Interviewer: The target is a DnaA N-terminal domain-containing protein from Actinomycetota: MNSEFSLETLKQSWNQVLDAVLEVDRVAWLLWFDARLVSLDGKVLEVSFADSEKFSGDHNFKSARKPEQTAKLVSAILQVTGVELEVIES

The starting binder is a nanobody, numbered sequentially along its chain: EVQLVESGGGLVQPGGSLTLSCAASGFTFSDYAMAWYRQAPGKKRELVAGIDRSGRAAYMDSVKGRFTISRDNAKNSVYLQMNSLRAEDTAVYYCAARQYGLDYSKYWGQGTLVTVSS

Predicted complex (target, then binder):
């Protein structure tokens, strides 16, 4: 009961977060709906798309998610949870 | 138990059209967002289009205006209408289902091949 905000509570709200993204930008929603929530360390949320990038071949080519798409996710998380997070990809 | 079965792939000329279908079973279809992915040889699998539980559609720029995703919850099916096909659309197309929320789970079909050849 100690965790007002945790990875688990964020996961419980994730449908609401993605719905908020969809209301703003359908392309952003499409880009983020594949994300798996990996960890939350302080205010840094780690997400992964490894499940969807089979046969990538280029592990150095980080995400086509542009800063503007990440900003829409961060704004949606803030809207739904009241918490401002940084999002990184593994 | 869970199955996603794609169909409708084939050989088509540039400028042509195809309709892909994906029949789902083993889960409550109306609770899932659905998407189409594609993978060309030697390339990573990429998102093409998605459709939420309420039928709102989204498209990647490479296919917007040419492809239409739709769903029929009564038939547990999702469709991809592909028009104005180009050689670069050649790929294996995969249907996917996403459960939102607490348990990340994604189901994949086995794929259906679309070849666009002049």
């Amino acid at each position: 009961m100690n965790s007002e905000f945790s990875l688990e509570t964020l996961k419980q709200s994730w449908n609401q977060v993605l719905d908020a993204v969809l209301e703003v930008d359908r392309v952003a929603w499409l880009l983020w709906f594949d994300a798996r929530l990996v960890s939350l360390d302080g205010k840094v949320l780690e997400v992964s798309f490894a499940d969807s990038e089979k046969f990538s071949g280029d592990h150095n080519f980080k995400s086509a998610r542009k800063p503007e798409q990440t900003a829409k996710l961060v704004s949606a998380i803030l809207q739904v949870t009241g918490v401002e997070l940084e999002v990184i990809e593994s | 138990e869970v199955q996603l079965v794609e169909s409708g792939g084939g050989l088509v000329q540039p400028g042509g059209s195809l309709t892909l279908s994906c029949a789902a079973s083993g889960f409550t279809f109306s609770d899932y967002a659905m998407a189409w992915y594609r993978q060309a040889p030697g390339k990573k699998r990429e998102l093409v289009a998605g459709i939420d539980r309420s039928g709102r559609a989204a498209y990647m720029d490479s296919v917007k205006g040419r492809f239409t995703i739709s769903r029929d919850n009564a038939k547990n099916s999702v469709y991809l209408q592909m028009n104005s096909l180009r050689a670069e659309d050649t790929a294996v197309y995969y249907c996917a289902a996403r459960q939102y929320g607490l348990d990340y789970s994604k189901y994949w079909g086995q794929g259906t091949l679309v070849t666009v050849s002049s």

Designer: All structures and binding changes here are computed predictions, not laboratory measurements.

Interviewer: What does tryptophan in place of the binder's Gly50 do?

Designer: This CDR2 glycine only grazes the target's Trp29 and Leu30. The modelled interface deteriorates sharply, and no reliable pose emerges. There is probably too little room for the large ring.

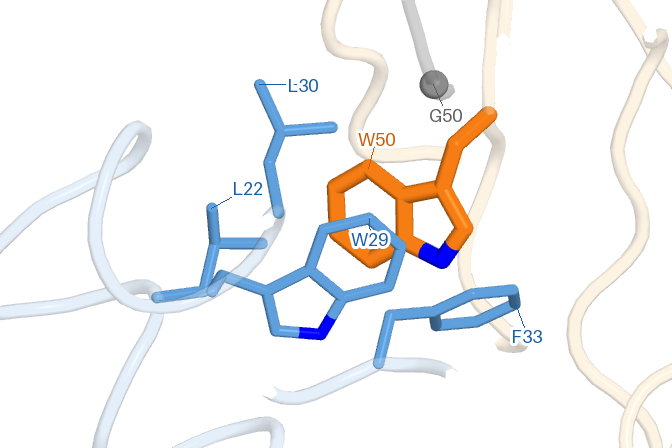
Tryptophan (orange) in place of binder Gly50 (gray), with target Trp29, Leu30 and Phe33 (blue). In every panel, a dashed line is a polar contact in that particular model; the text counts only contacts that most of the models share.

Interviewer: And asparagine in place of Gly50, with valine in place of Ile51?

Designer: Like the glycine, Ile51 just brushes target Trp29. The pair is predicted to weaken binding greatly, leaving no trustworthy pose. Crowding at position 50 is plausible, though neither replacement is isolated.

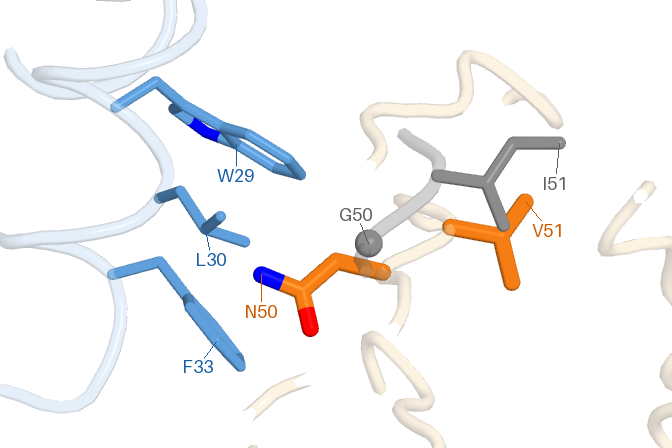
Asparagine and valine in place of Gly50 and Ile51, with target Trp29, Leu30 and Phe33.

Interviewer: What about glycine in place of Asp52?

Designer: The CDR2 aspartate rests against target Leu22 and Trp29. Predicted binding is essentially unchanged, so the parent, the best design so far, stays. Glycine hardly reaches either residue, suggesting that aspartate offers little net benefit on this hydrophobic patch.

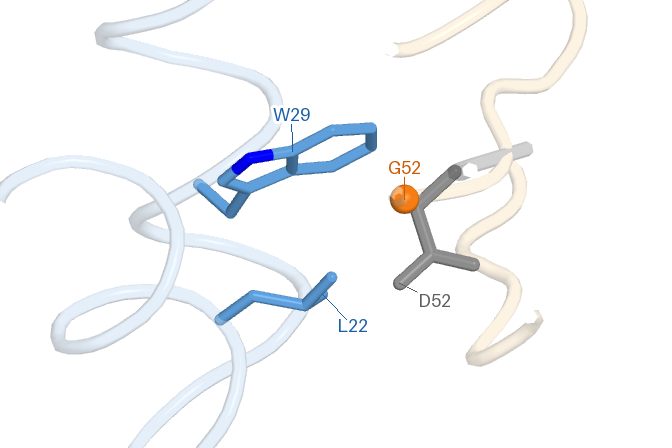
Glycine in place of Asp52, with target Leu22 and Trp29.

Interviewer: Isoleucine in place of Arg53, plus serine in place of Arg56?

Designer: These CDR2 arginines form salt bridges with target Asp19 and Glu23 respectively, and Arg56 also contacts target Leu22 and Arg26. The step is predicted to destabilize the complex severely. The binder's placement becomes uncertain, perhaps because neither new residue can pair with those acids.

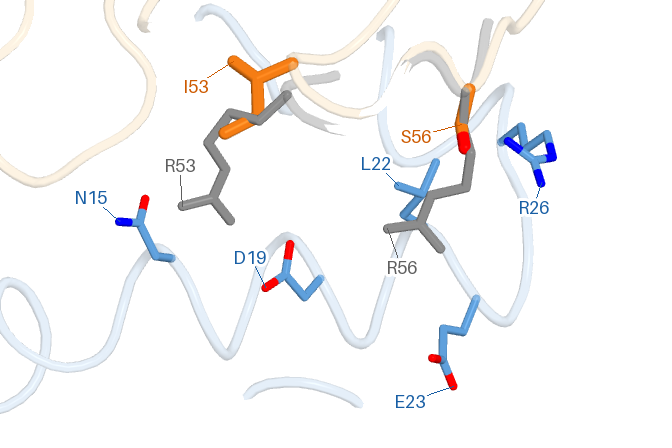
Isoleucine and serine in place of Arg53 and Arg56, with target Asp19, Leu22, Glu23 and Arg26.

Interviewer: How does methionine fare in place of Gly50?

Designer: Compared with glycine, which skims target Trp29 and Leu30, it is predicted to weaken binding. Methionine presses against both and target Phe33, but the binder shifts, and its Ala35, Leu47 and Met60 lose hydrophobic contacts. The side chain seems to make room at its neighbours' expense.

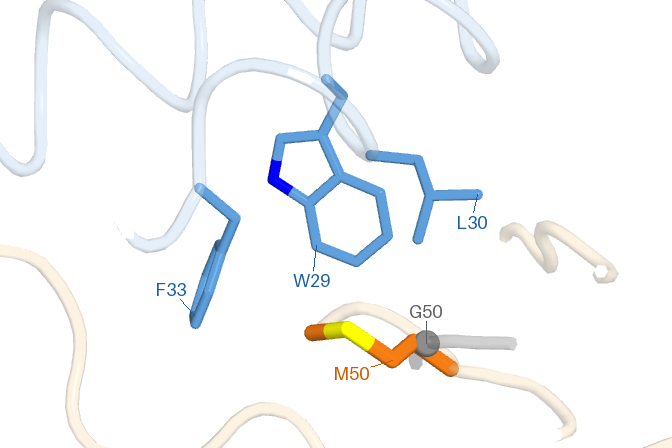
Methionine in place of Gly50, with target Trp29, Leu30 and Phe33.

Interviewer: Tyrosine in place of Asp52, and histidine in place of Tyr100?

Designer: Asp52 lies against target Leu22 and Trp29. Tyr100, in CDR3, contacts target Asn15 and Leu18 and hydrogen-bonds to Trp29. The modelled interface deteriorates badly, without a dependable pose. Added bulk at 52 or reduced packing at 100 could be responsible.

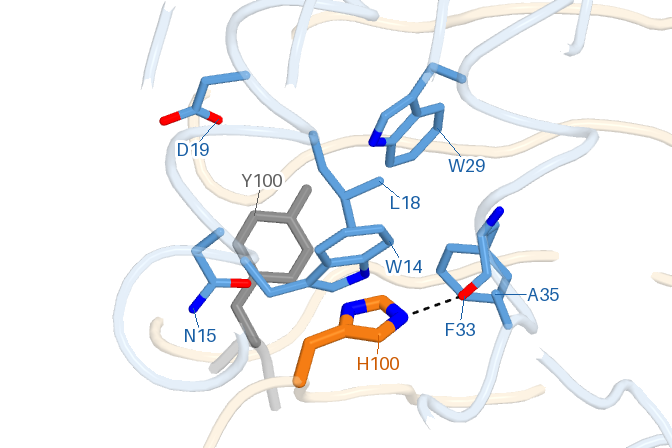
Histidine in place of Tyr100, with target Asn15, Leu18 and Trp29.

Interviewer: What about serine in place of Gly50, with histidine in place of Tyr104?

Designer: Gly50 sits by target Trp29 and Leu30, while CDR3's Tyr104 leans on target Arg36. Predicted binding weakens drastically, and no credible pose results. Even serine may crowd position 50, but the histidine could also be the cause.

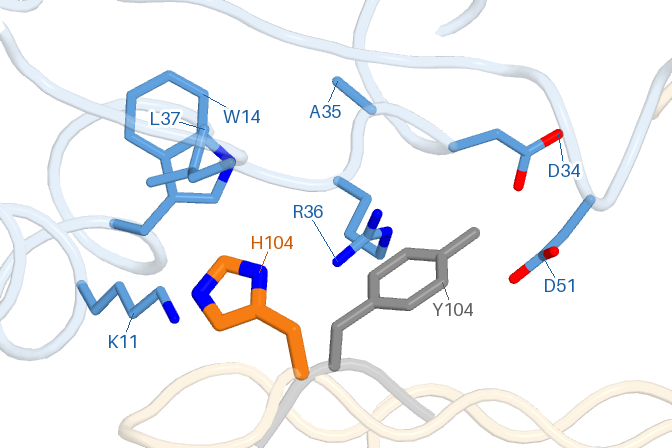
Histidine in place of Tyr104, with target Asp34, Ala35 and Arg36.

Interviewer: Leucine in place of Ile51, and isoleucine in place of Asp52?

Designer: Ile51 grazes target Trp29, and Asp52 contacts that ring and target Leu22. Together the replacements are predicted to destabilize the complex greatly. With no reliable pose, contacts cannot explain why.

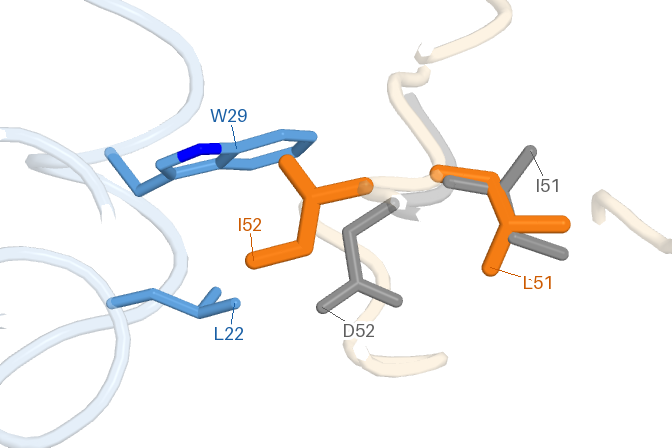
Leucine and isoleucine in place of Ile51 and Asp52, overlaid on the parent's pose with target Leu22 and Trp29.

Interviewer: What happens with glutamate in place of both Ala57 and Lys106?

Designer: Ala57, in CDR2, hydrogen-bonds through its backbone to target Arg26. Lys106, in CDR3, forms a salt bridge with target Asp34 and a hydrogen bond with target Ser52. The modelled interface improves, and this becomes the parent. Glu57 keeps the backbone bond, Glu106 pairs with target Arg36, and binder Arg56 gains a bridge to target Asp19. Acids may suit the nearby target arginines, though neither replacement can be credited alone.

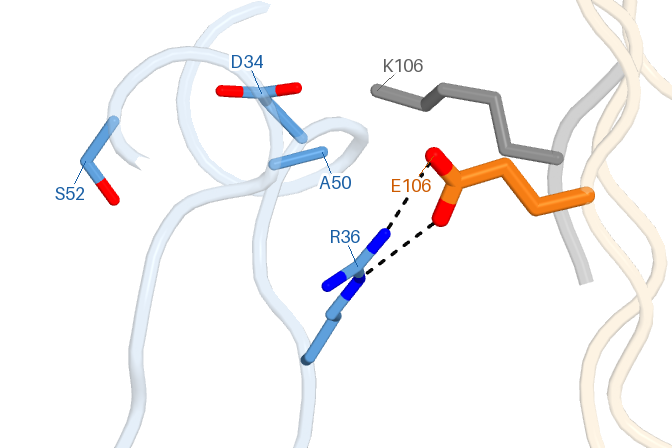
Glutamate in place of Lys106, with target Asp34, Arg36 and Ser52.

Interviewer: On that parent, asparagine in place of Arg98?

Designer: This CDR3 arginine lies against target Phe33 and Asp34, hydrogen-bonding to the former's backbone and pairing with the latter's charge. The replacement is predicted to weaken binding. Asparagine still touches both but makes neither bond, and the shifted pose brings binder Glu106 near target Asp34. A small polar group probably offers little compensation.

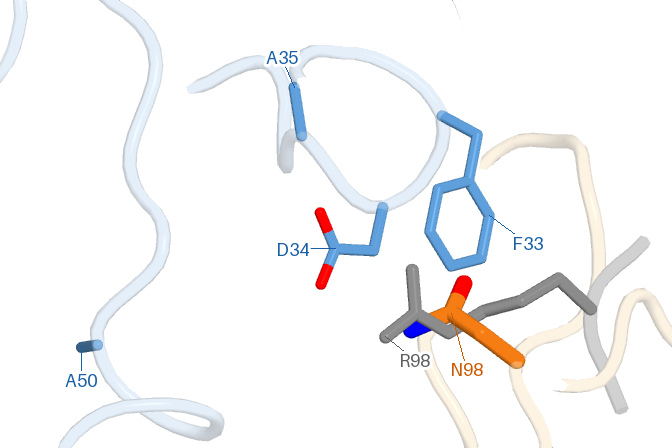
Asparagine in place of Arg98, with target Phe33 and Asp34.

Interviewer: Isoleucine in place of Ala35, with asparagine in place of Gly50?

Designer: CDR1's Ala35 meets target Phe33, and Gly50 brushes target Trp29 and Leu30. The modelled interface deteriorates steeply, leaving the pose unresolved. Both replacements add volume where space seems scarce.

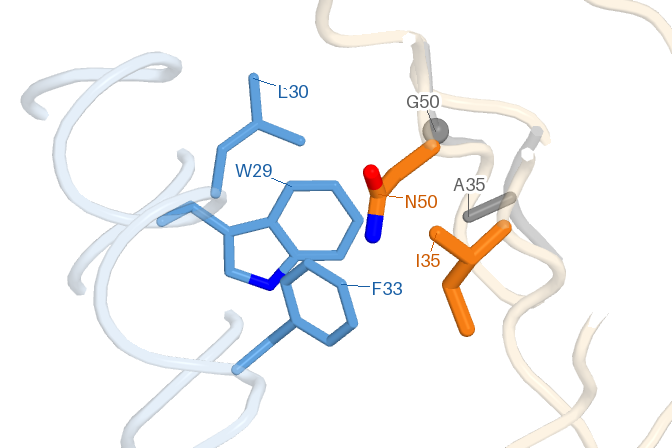
Isoleucine and asparagine in place of Ala35 and Gly50, with target Trp29, Leu30 and Phe33.

Interviewer: And glutamate in place of Arg53, plus aspartate in place of Ala58?

Designer: Arg53 touches target Asn15 and bridges to Asp19, while Ala58 nestles among target Arg26, Trp29 and Leu30. This step is predicted to weaken binding severely, with no convincing pose. Repulsion from target Asp19 and burial of a charge at binder position 58 are both plausible causes.

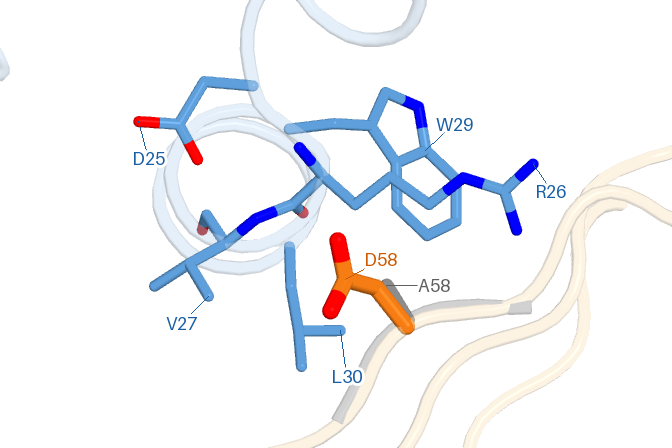
Aspartate in place of Ala58, overlaid on the parent's pose with target Arg26, Trp29 and Leu30.

Interviewer: Tyrosine in place of Ile51, and leucine in place of Arg98?

Designer: Ile51 scarcely reaches target Trp29, and Arg98 bonds with target Phe33 and Asp34. The pair is predicted to destabilize the complex. Tyrosine remains peripheral, while leucine retains the packing without arginine's bonds. Losing those may matter, but the tyrosine could contribute too.

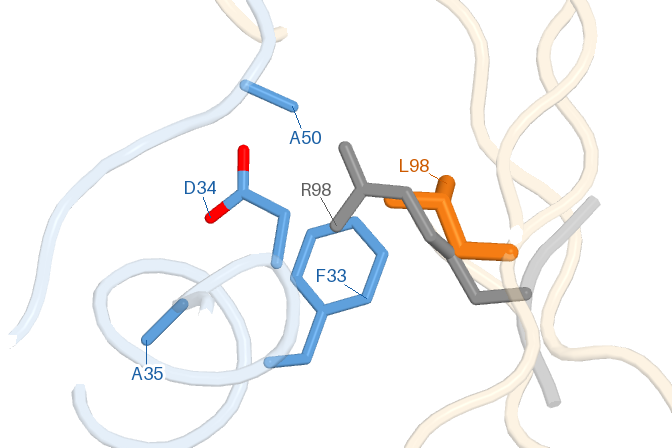
Leucine in place of Arg98, with target Phe33 and Asp34.

Interviewer: What about valine in place of Arg98?

Designer: The arginine has those same bonds to target Phe33 and Asp34. Valine is predicted to strengthen binding and is carried forward. It packs against both, and as the pose shifts, binder Tyr104 gains a hydrogen bond to target Asp34's backbone, while binder Glu106 loses its salt bridge. Arginine's bonds thus appear dispensable: a compact, branched hydrophobic residue may permit a fit that asparagine, and perhaps leucine, cannot.

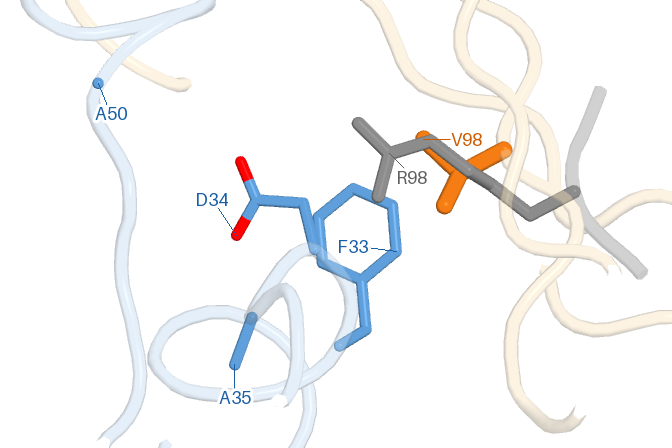
Valine in place of Arg98, with target Phe33 and Asp34.

Interviewer: Tryptophan in place of Tyr100?

Designer: The tyrosine now contacts target Trp14, Asn15 and Leu18. The modelled interface holds about level, so the parent stays. Tryptophan touches target Trp14, Leu18, Arg36 and Leu37, and its backbone hydrogen-bonds to Asn15. The contacts don't explain why that wider reach brings no gain.

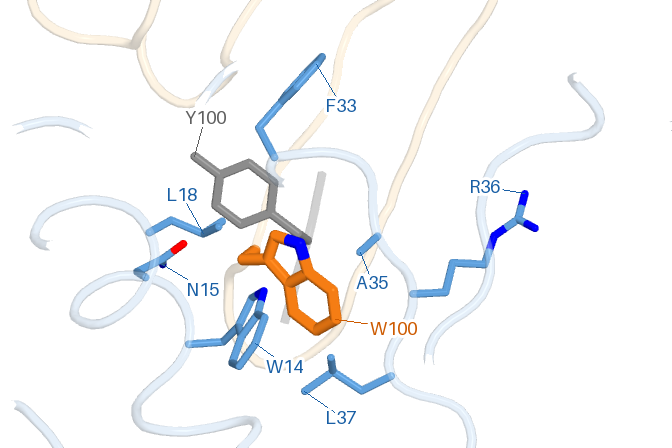
Tryptophan in place of Tyr100, with target Trp14, Asn15, Leu18, Arg36 and Leu37.

Interviewer: Threonine in place of Asp52, with methionine in place of Glu106?

Designer: Asp52 rests on target Leu22 and Trp29 close to Asp19, and Glu106 now sits near target Asp51. The step is predicted to stabilize the complex, and both replacements are kept. Thr52 contacts target Trp29, Met106 lies across target Asp34, Asp51 and Ser52, and binder Trp108 gains a hydrogen bond to Asp51's backbone. Relief of charge repulsion probably helps, though each replacement's share is unknown.

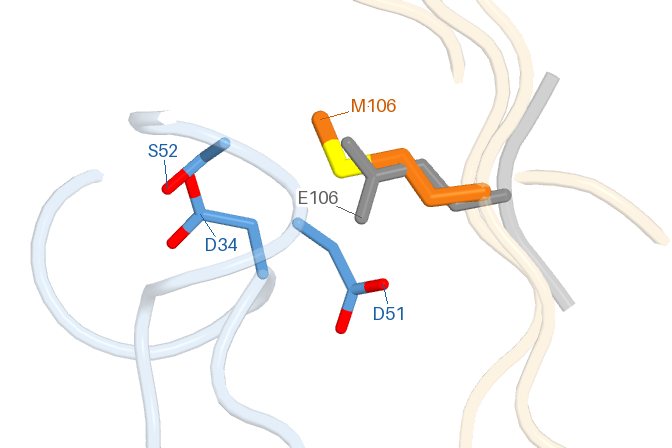
Methionine in place of Glu106, with target Asp34, Asp51 and Ser52.

Interviewer: Which design comes out best?

Designer: The one carrying Thr52, Glu57, Val98 and Met106, whose modelled interface is confident and greatly improved over the start: EVQLVESGGGLVQPGGSLTLSCAASGFTFSDYAMAWYRQAPGKKRELVAGITRSGREAYMDSVKGRFTISRDNAKNSVYLQMNSLRAEDTAVYYCAAVQYGLDYSMYWGQGTLVTVSS

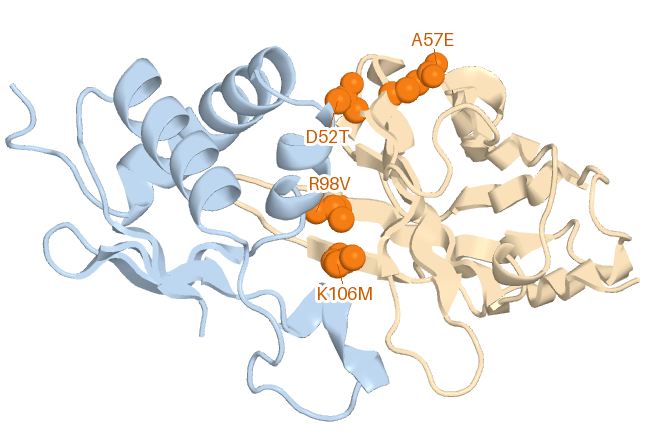
The final complex, target pale blue and binder pale orange, with changed side chains as orange spheres.

Interviewer: So what does this target want from a binder?

Designer: The predictions favor a close fit over the target's hydrophobic Trp29, Leu30, Leu31 and Phe33. The binder supplies small residues there, Ala33, Ala35, Gly50 and Ala58, alongside the nonpolar framework residues Leu47 and Met60. In CDR3, they favor compact, hydrophobic valine at 98, a large aromatic at 100, and keeping Tyr104 against target Asp34 through Arg36.

Around that core, binder Arg56 pairs with target Glu23, and the framework's Tyr37, Arg45 and Trp108 provide hydrogen bonds. In the final pose, uncharged residues at 52 and 106 are jointly favored beside the target's acids.

The predictions argue against enlarging Gly50 or putting asparagine at 98. Less certainly, since the evidence comes from paired replacements, they disfavor bulk at 35 or 52, a charge at 58, and removing the CDR2 arginines.